The target is a DUF6894 domain-containing protein from Sphingomonas.

Target sequence: MLYRFNLLSDGSPLPDEEGIELPNLETACFRAMRIAREIIGEEAKIGMIPLGWSIEIADDAGTVVATTIFADVVTIY

Starting binder sequence: MSDDALAARFYQGAQRGEDPEDVAAELSADDLERVASFEDIFRRNLDESLAALAEEGLSDEEYEQEKSEIISYFDGLRSYLREVLRAARS

Backbone model:
């Protein structure tokens, strides 16, 4: 099934217009966790840890079926 | 609650590390019966995810790394499921 990974940042939502074909929602949730961690790593290189961002996982119909909170995908000590 | 809403609630709880007792308290007896079947669903969906991974053309090293991470992720979901069901029975 096609899943869209829409990035919600501080003020500039970035819709995923292409999407990724994945076999099930659990795999989509795993992929969103990896995407969020990758973004956090890249932003950390310029001094920002975007814990307030999120990814909304939408199905082919546009329904949000899960949300990945960036603060939940990492551990801060 | 619908099967989709139930699955979404479960993934949210697992991701946030919510107390399994709190999640179990939100579920009806019918909901708990349906959640109990998620073990078989998670196993099937893991197999599907691994099959899709095998087709991505990764190097052997990349494949083994990704496979390990996917298995660990699904193991976490299964462990959380067991904790929720155990809490519901207490």
């Amino acid at each position: 099934m096609l899943y869209r990974f829409n990035l919600l940042s501080d003020g500039s939502p970035l819709p995923d217009e292409e999407g990724i074909e994945l076999p099930n929602l659990e795999t989509a949730c795993f992929r969103a966790m990896r995407i969020a961690r990758e973004i956090i790593g890249e932003e950390a290189k310029i001094g920002m840890i975007p814990l307030g961002w999120s990814i909304e996982i939408a199905d082919d119909a546009g329904t949000v079926v899960a949300t990945t909170i960036f603060a939940d995908v990492v551990t801060i000590y | 609650m619908s099967d989709d809403a139930l699955a979404a609630r479960f993934y949210q709880g697992a991701q946030r590390g919510e107390d399994p007792e709190d999640v179990a308290a939100e579920l009806s007896a019918d909901d708990l019966e349906r959640v109990a079947s998620f073990e078989d669903i998670f196993r099937r969906n893991l197999d599907e995810s691994l099959a899709a991974l095998a087709e991505e053309g990764l190097s052997d090293e990349e494949y083994e790394q990704e496979k390990s991470e996917i298995i660990s992720y699904f193991d976490g979901l299964r462990s959380y499921l067991r904790e929720v069901l155990r809490a519901a029975r207490s």

All structures and binding effects described here come from computation, and none has been measured.

Problem: What does Y11K, in the binder's first helix, do to the starting design?

Solution: Predicted affinity falls. The tyrosine lies against target L25 and E26 and hydrogen bonds to E26, whereas the lysine variant cannot be placed reliably. A positive charge might seem a good partner for E26, but it apparently cannot replace the ring and its hydroxyl. The starting design remains the reference, the best design so far.

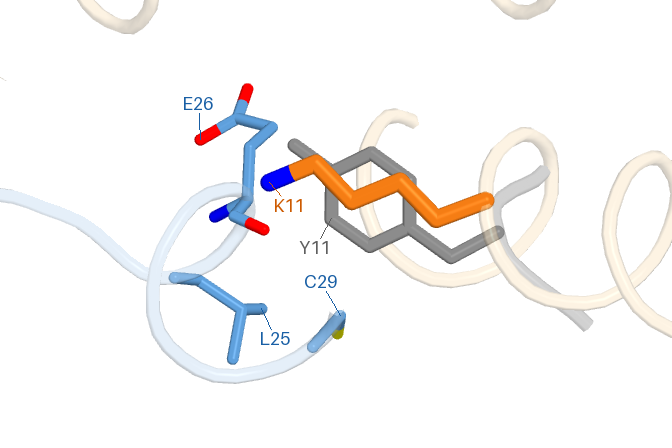
Y11K laid onto the earlier pose near target L25, E26 and C29, with the old side chain gray, the new one orange and target residues blue. Here and below, any dashes link polar atoms that lie close in one sampled model; the description keeps to bonds found in a majority of the models.

Problem: How does Q15T, one turn along the same helix, compare?

Solution: Predicted affinity stays about level. The glutamine only grazes target T67, T68, D72 and V73, while the shorter threonine rests against D72. Little seems to be gained or lost, and the reference is unchanged.

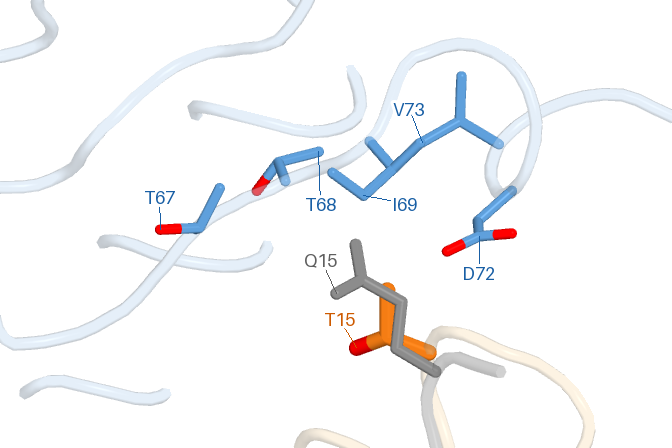
Q15T beside target T67, T68, D72 and V73.

Problem: What happens with Y73L, in binder helix 4?

Solution: The substitution lowers predicted affinity. Y73 covers a largely nonpolar patch formed by target C29, F30 and M33, and with leucine no dependable pose emerges. Leucine is hydrophobic too, but probably lacks the reach and flat face this patch favors. Y73 stays.

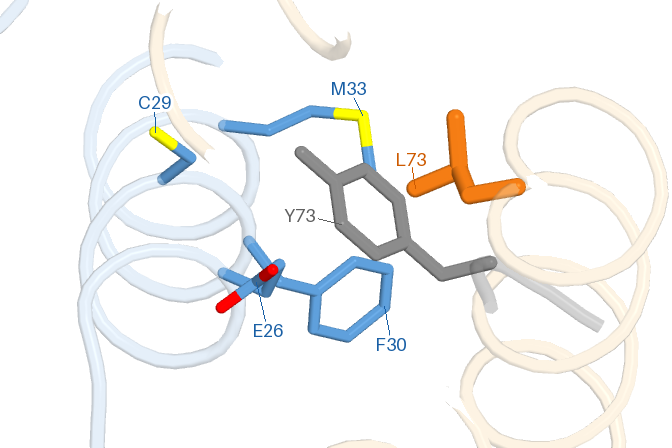
Y73L with target C29, F30 and M33.

Problem: How does the binder fare with D4A+Y73F, in helices 1 and 4?

Solution: Predicted affinity rises, and this variant becomes the reference. Binder position 4 makes no lasting target contact as either residue, and F73 meets target C29, F30 and M33 just as the tyrosine does. Shedding a hydroxyl may suit that greasy patch, while alanine may steady the first helix, but this pair cannot show which matters.

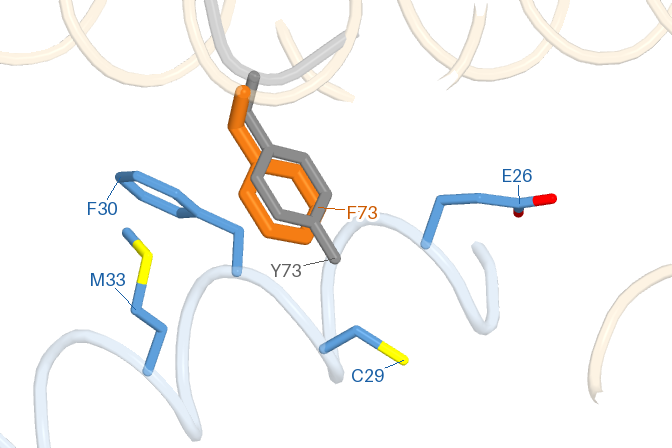
Y73F with target C29, F30 and M33.

Problem: What follows from making Q15T+F73Y in this reference?

Solution: Here predicted affinity drops, so neither substitution is kept. Binder T15 touches target D72 and V73, and the restored tyrosine retains the ring's contacts with C29, F30 and M33. Since Q15T alone is neutral in the starting design, the hydroxyl is the likelier culprit, though it is not tested by itself.

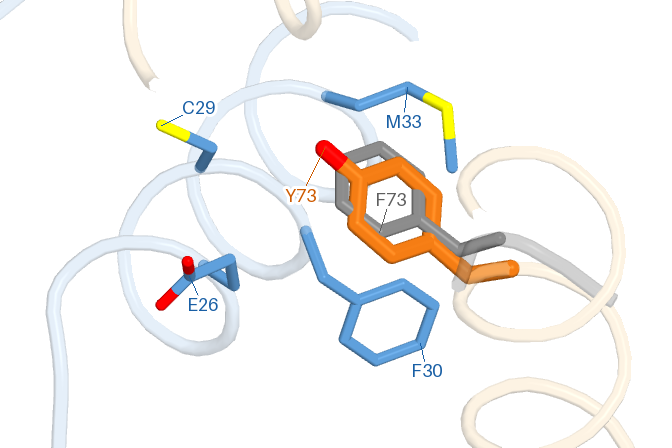
F73Y beside target C29, F30 and M33.

Problem: What is the effect of Q15R+F74M, again in helices 1 and 4?

Solution: Predicted affinity falls sharply. In the reference, binder Q15 skims target T67, T68, I69 and D72, and binder F74 presses against target E26. The variant has no trustworthy pose. Either the bulky new charge or the lost ring could be responsible, and both substitutions are discarded.

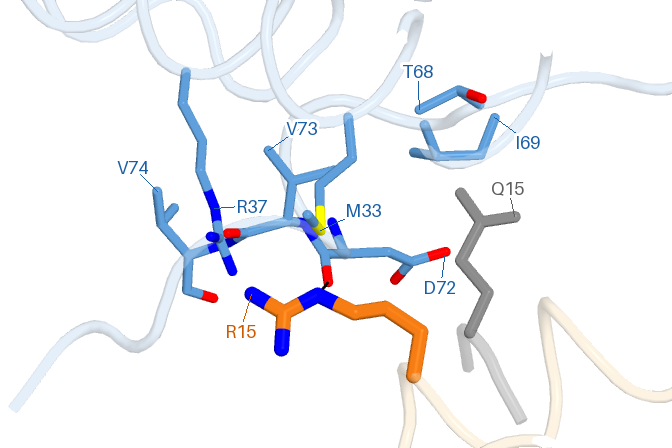
Q15R near target M33, I69, D72 and V73.

Problem: What does methionine do at binder position 15, as Q15M?

Solution: It raises predicted affinity and sets a new reference. Where glutamine only brushes the surface, methionine settles against target M33, D72 and V73. Its long, flexible, nonpolar side chain plausibly fills space between M33 and V73 that threonine is too short to span and that suits polar glutamine less well.

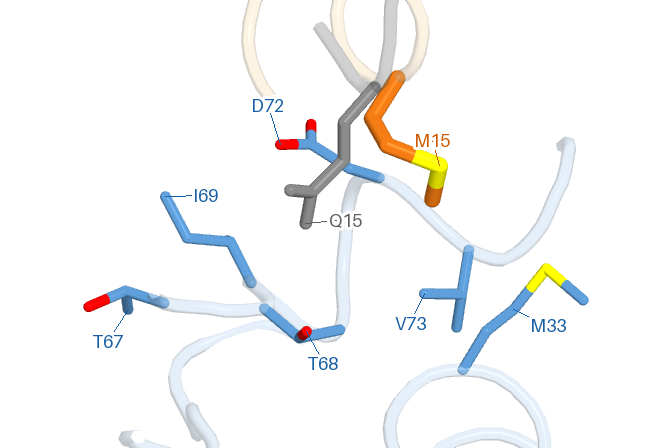
Q15M with target M33, D72 and V73.

Problem: How does Y11V+R16H, both in helix 1, turn out?

Solution: Predicted affinity declines, and the reference stands. Binder Y11, which by now touches target C29 and hydrogen bonds to T68, gives way to a valine that contacts E26 and C29 without that bond. Binder H16 touches target I69 and hydrogen bonds to D72 and the T67 backbone, but the arginine's salt bridge to D72 is gone. Binder M15 also loses its hold on target M33, D72 and V73. The new contacts apparently do not cover these losses, which cannot be assigned to either substitution alone.

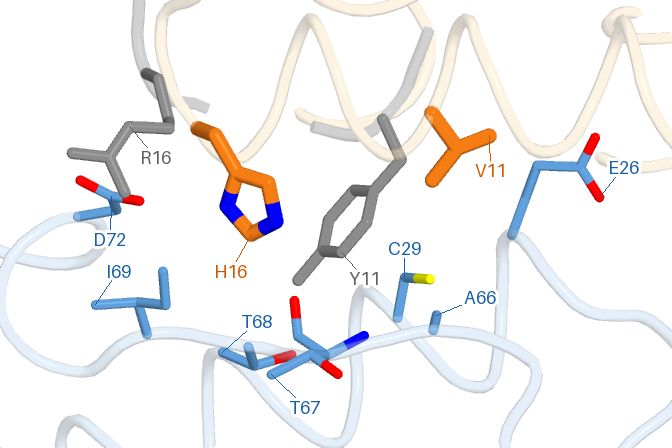
Y11V+R16H among target E26, C29, T67, T68, I69 and D72.

Problem: What comes of F73L+F74Y, at adjacent positions in helix 4?

Solution: The result is a large fall in predicted affinity. Binder F73 normally covers target C29, F30 and M33, with F74 against E26, but this variant cannot be positioned with confidence. The earlier leucine result casts suspicion on position 73, leaving the effect of tyrosine at 74 unknown. Both phenylalanines stay.

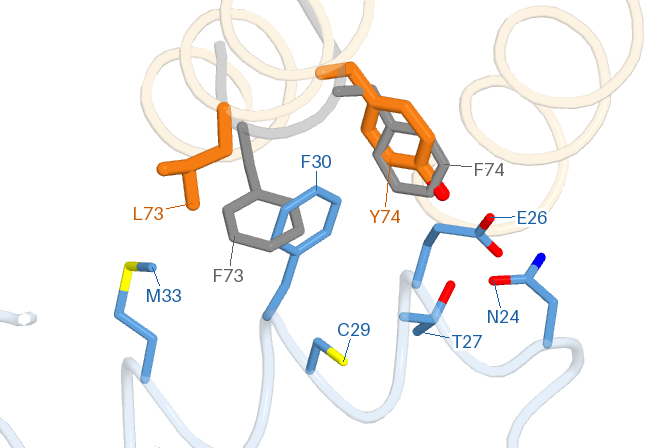
F73L+F74Y near target E26, C29, F30 and M33.

Problem: What does N45E do in binder helix 3?

Solution: Predicted affinity goes down. The asparagine sits against target N24, with a backbone hydrogen bond to it, and also hydrogen bonds to E26. The glutamate variant adopts a different pose, in which E45 touches target T27 and forms a salt bridge with R31. Repulsion from acidic E26 may drive the move, and the new charge pair does not appear to compensate. N45 is retained.

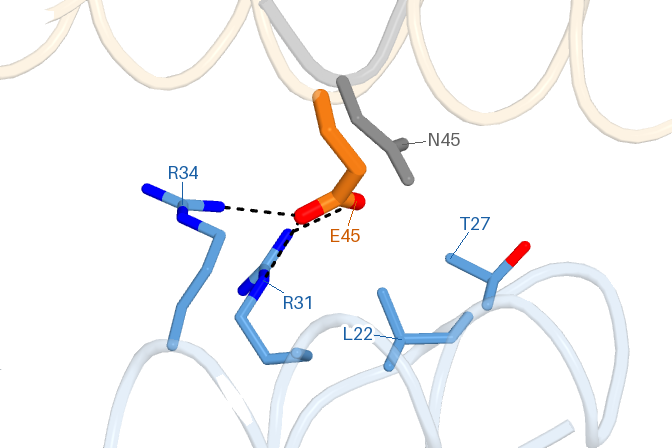
N45E near target T27 and R31, with the old binder laid onto the new pose.

Problem: What does F73L do on its own?

Solution: Predicted affinity drops steeply. The ring that covers target C29, F30 and M33 is gone, and once more the pose is uncertain. Every variant with leucine here fares this way, which suggests that the site needs an aromatic shape as well as hydrophobicity. The reference keeps F73.

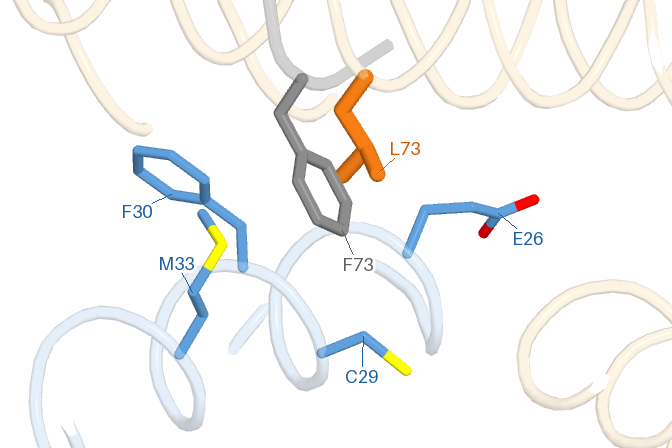
F73L beside target C29, F30 and M33.

Problem: How does the design respond to A7T, early in helix 1?

Solution: Predicted affinity rises strongly, making this variant the reference. Alanine scarcely reaches target L25 and E26, whereas threonine fits against both. Binder A8 also gains contact with target A66, and binder Y11 gains a hydrogen bond to the backbone of target C29. The slightly larger, branched side chain seems to fill a gap and seat the whole helix better.

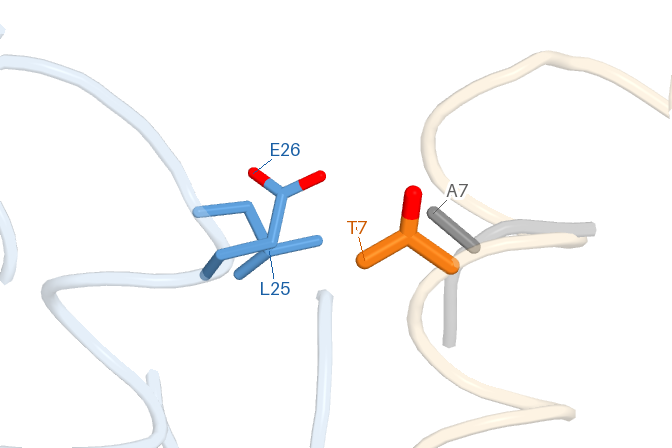
A7T with target L25 and E26.

Problem: What is the outcome of A5Q+E48A, in helices 1 and 3?

Solution: There is no clear change in predicted affinity. Binder position 5 stays free of steady target contact. Alanine at 48 still touches target P23 but gives up the glutamate's hydrogen bond to N24, a bond that therefore looks dispensable. The variant is not carried forward.

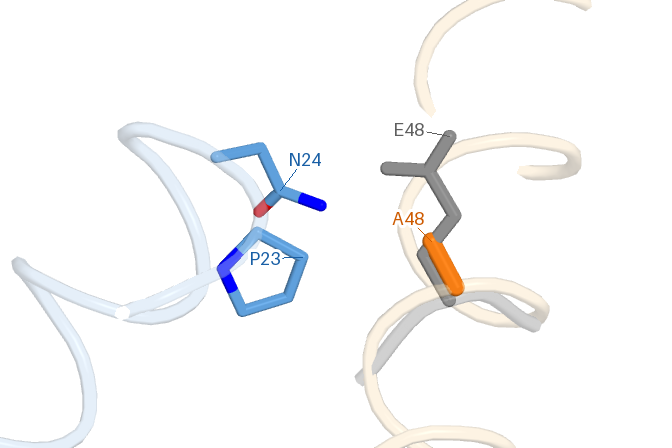
E48A beside target P23 and N24.

Problem: Where does A4L+E69V, in helices 1 and 4, leave the design?

Solution: Predicted affinity falls, and the pair is dropped. Binder A4 only skirts target L25, while leucine reaches both L25 and V65. Binder position 69 touches target F30 as either glutamate or valine. These contacts do not explain the loss. Valine's poor fit to helices could contribute, but the two effects are not separated.

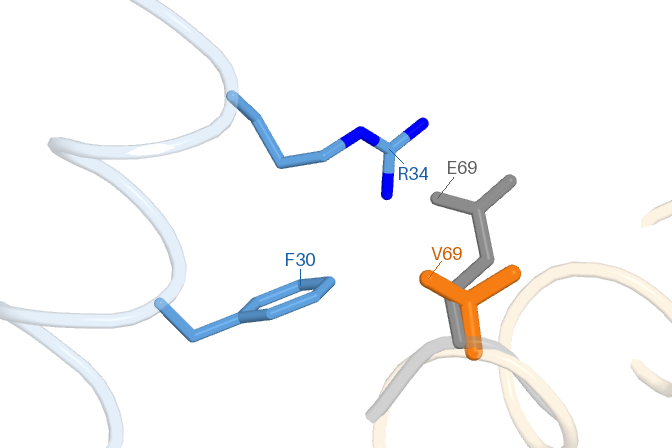
E69V near target F30 and R34.

Problem: And what about E69L alone?

Solution: Predicted affinity holds roughly steady. Leucine leans on target F30 just as glutamate does, so neither the charge nor extra hydrophobicity seems decisive at this position. The reference keeps E69.

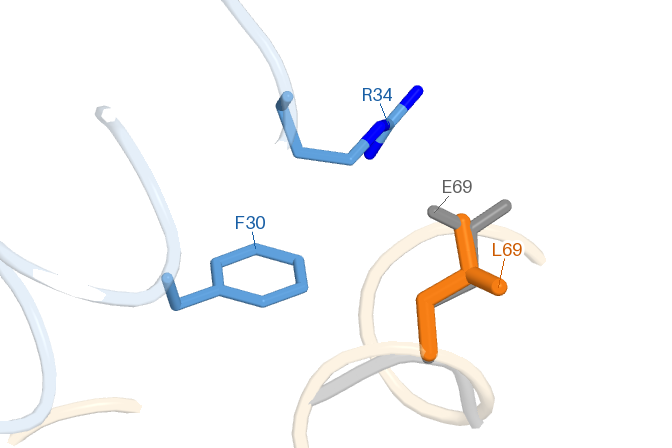
E69L near target F30 and R34.

Problem: What happens when F74A trims a side chain in helix 4?

Solution: Predicted affinity falls by a large margin. The phenylalanine rests on target E26, but alanine makes no stable contact and the pose shifts. Binder T7 leaves target L25 and E26, and binder A8 leaves target A66. New contacts form, from binder Y11 to target E26 and from binder E56 (a salt bridge) and E66 to target R34, yet they do not make up the difference. F74 probably helps hold the wider interface in register, and it stays.

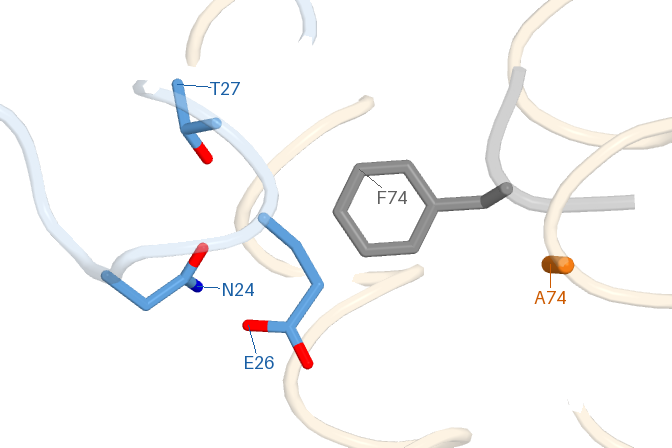
F74A with target N24, E26 and T27.

Problem: How does E48A+S49A, in helix 3, compare with the reference?

Solution: Predicted affinity is about the same. The alanines still touch target P23 and T27, respectively, although the hydrogen bonds to N24 and T27 disappear. Such bonds may gain little over bonds to water, or alanine's preference for helices may offset their loss. The reference does not change.

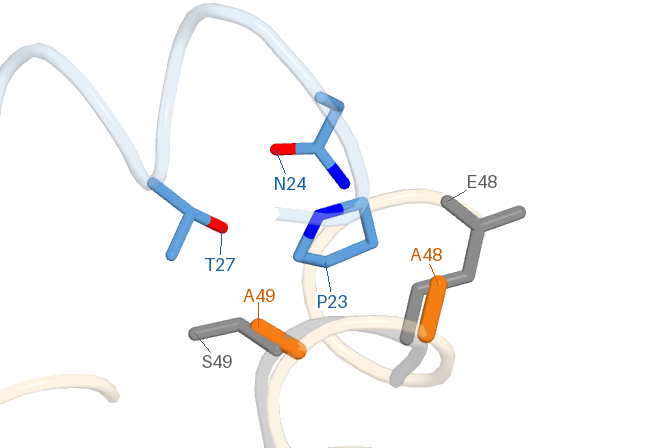
E48A+S49A beside target P23, N24 and T27.

Problem: What is the effect of S68A, in helix 4?

Solution: Predicted affinity hardly moves. Neither serine nor alanine at this binder position engages the target consistently, which fits the neutral result. S68 remains.

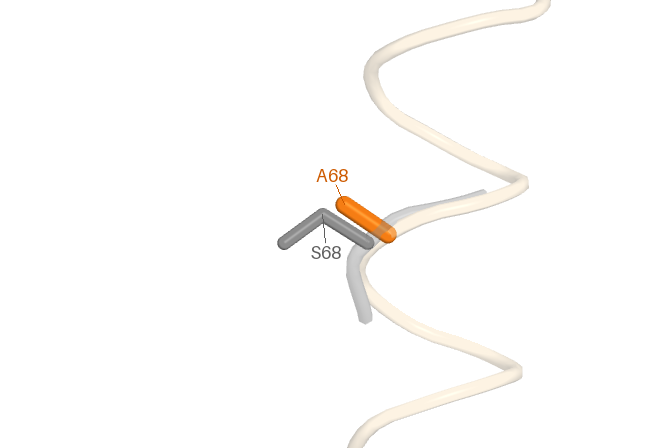
S68A, with no target residue close enough to be drawn.

Problem: What does R16Y do in helix 1?

Solution: It lowers predicted affinity sharply. Arginine lies against target D72 and forms a salt bridge with it, while tyrosine touches I69 and D72 but cannot pair charges. Together with the earlier histidine variant, this suggests that D72 needs a positively charged partner. R16 is kept.

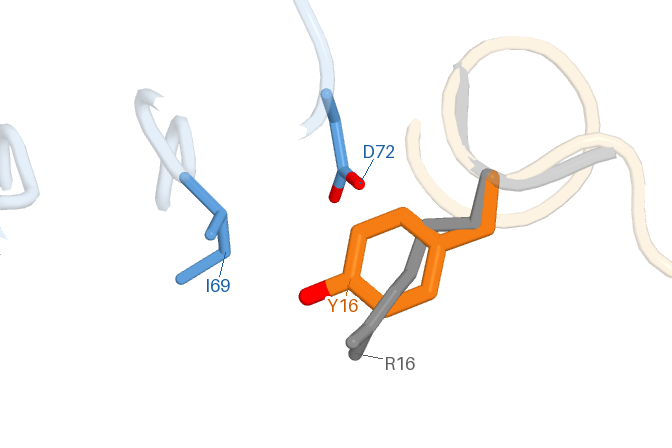
R16Y with target I69 and D72.

The best design overall carries D4A+A7T+Q15M+Y73F. Its predicted affinity is far above that of the starting design, and its interface is modelled with confidence.

Final binder sequence: MSDAALTARFYQGAMRGEDPEDVAAELSADDLERVASFEDIFRRNLDESLAALAEEGLSDEEYEQEKSEIISFFDGLRSYLREVLRAARS

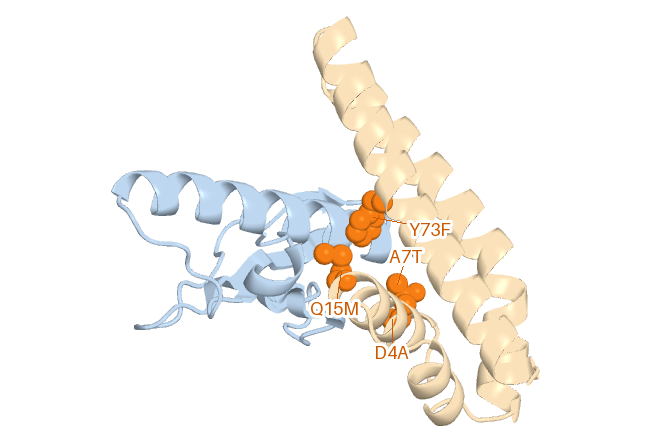
The whole final complex, with the target pale blue, the binder pale orange and side chains that differ from the start as orange spheres.

So what does this target want from a binder? The predictions favor aromatic rings in helix 4: F73 over target C29, F30 and M33, and F74 against target E26. In helix 1, they favor a small branched threonine at 7 against target L25 and E26, and a long nonpolar methionine at 15 reaching target M33 and V73. The same helix does best with tyrosine at 11, hydrogen bonding to target C29 and T68, and arginine at 16, paired with target D72. In helix 3, neutral N45 suits target N24 and E26.

Binder positions 5, 48, 49 and 68 tolerate the substitutions tried, and 69 accepts leucine. The predictions argue against leucine at 73, alanine at 74, lysine at 11, a negative charge at 45 and losing the positive charge at 16. Above all, they favor filling small gaps while leaving the aromatic anchors and the salt bridge to target D72 in place.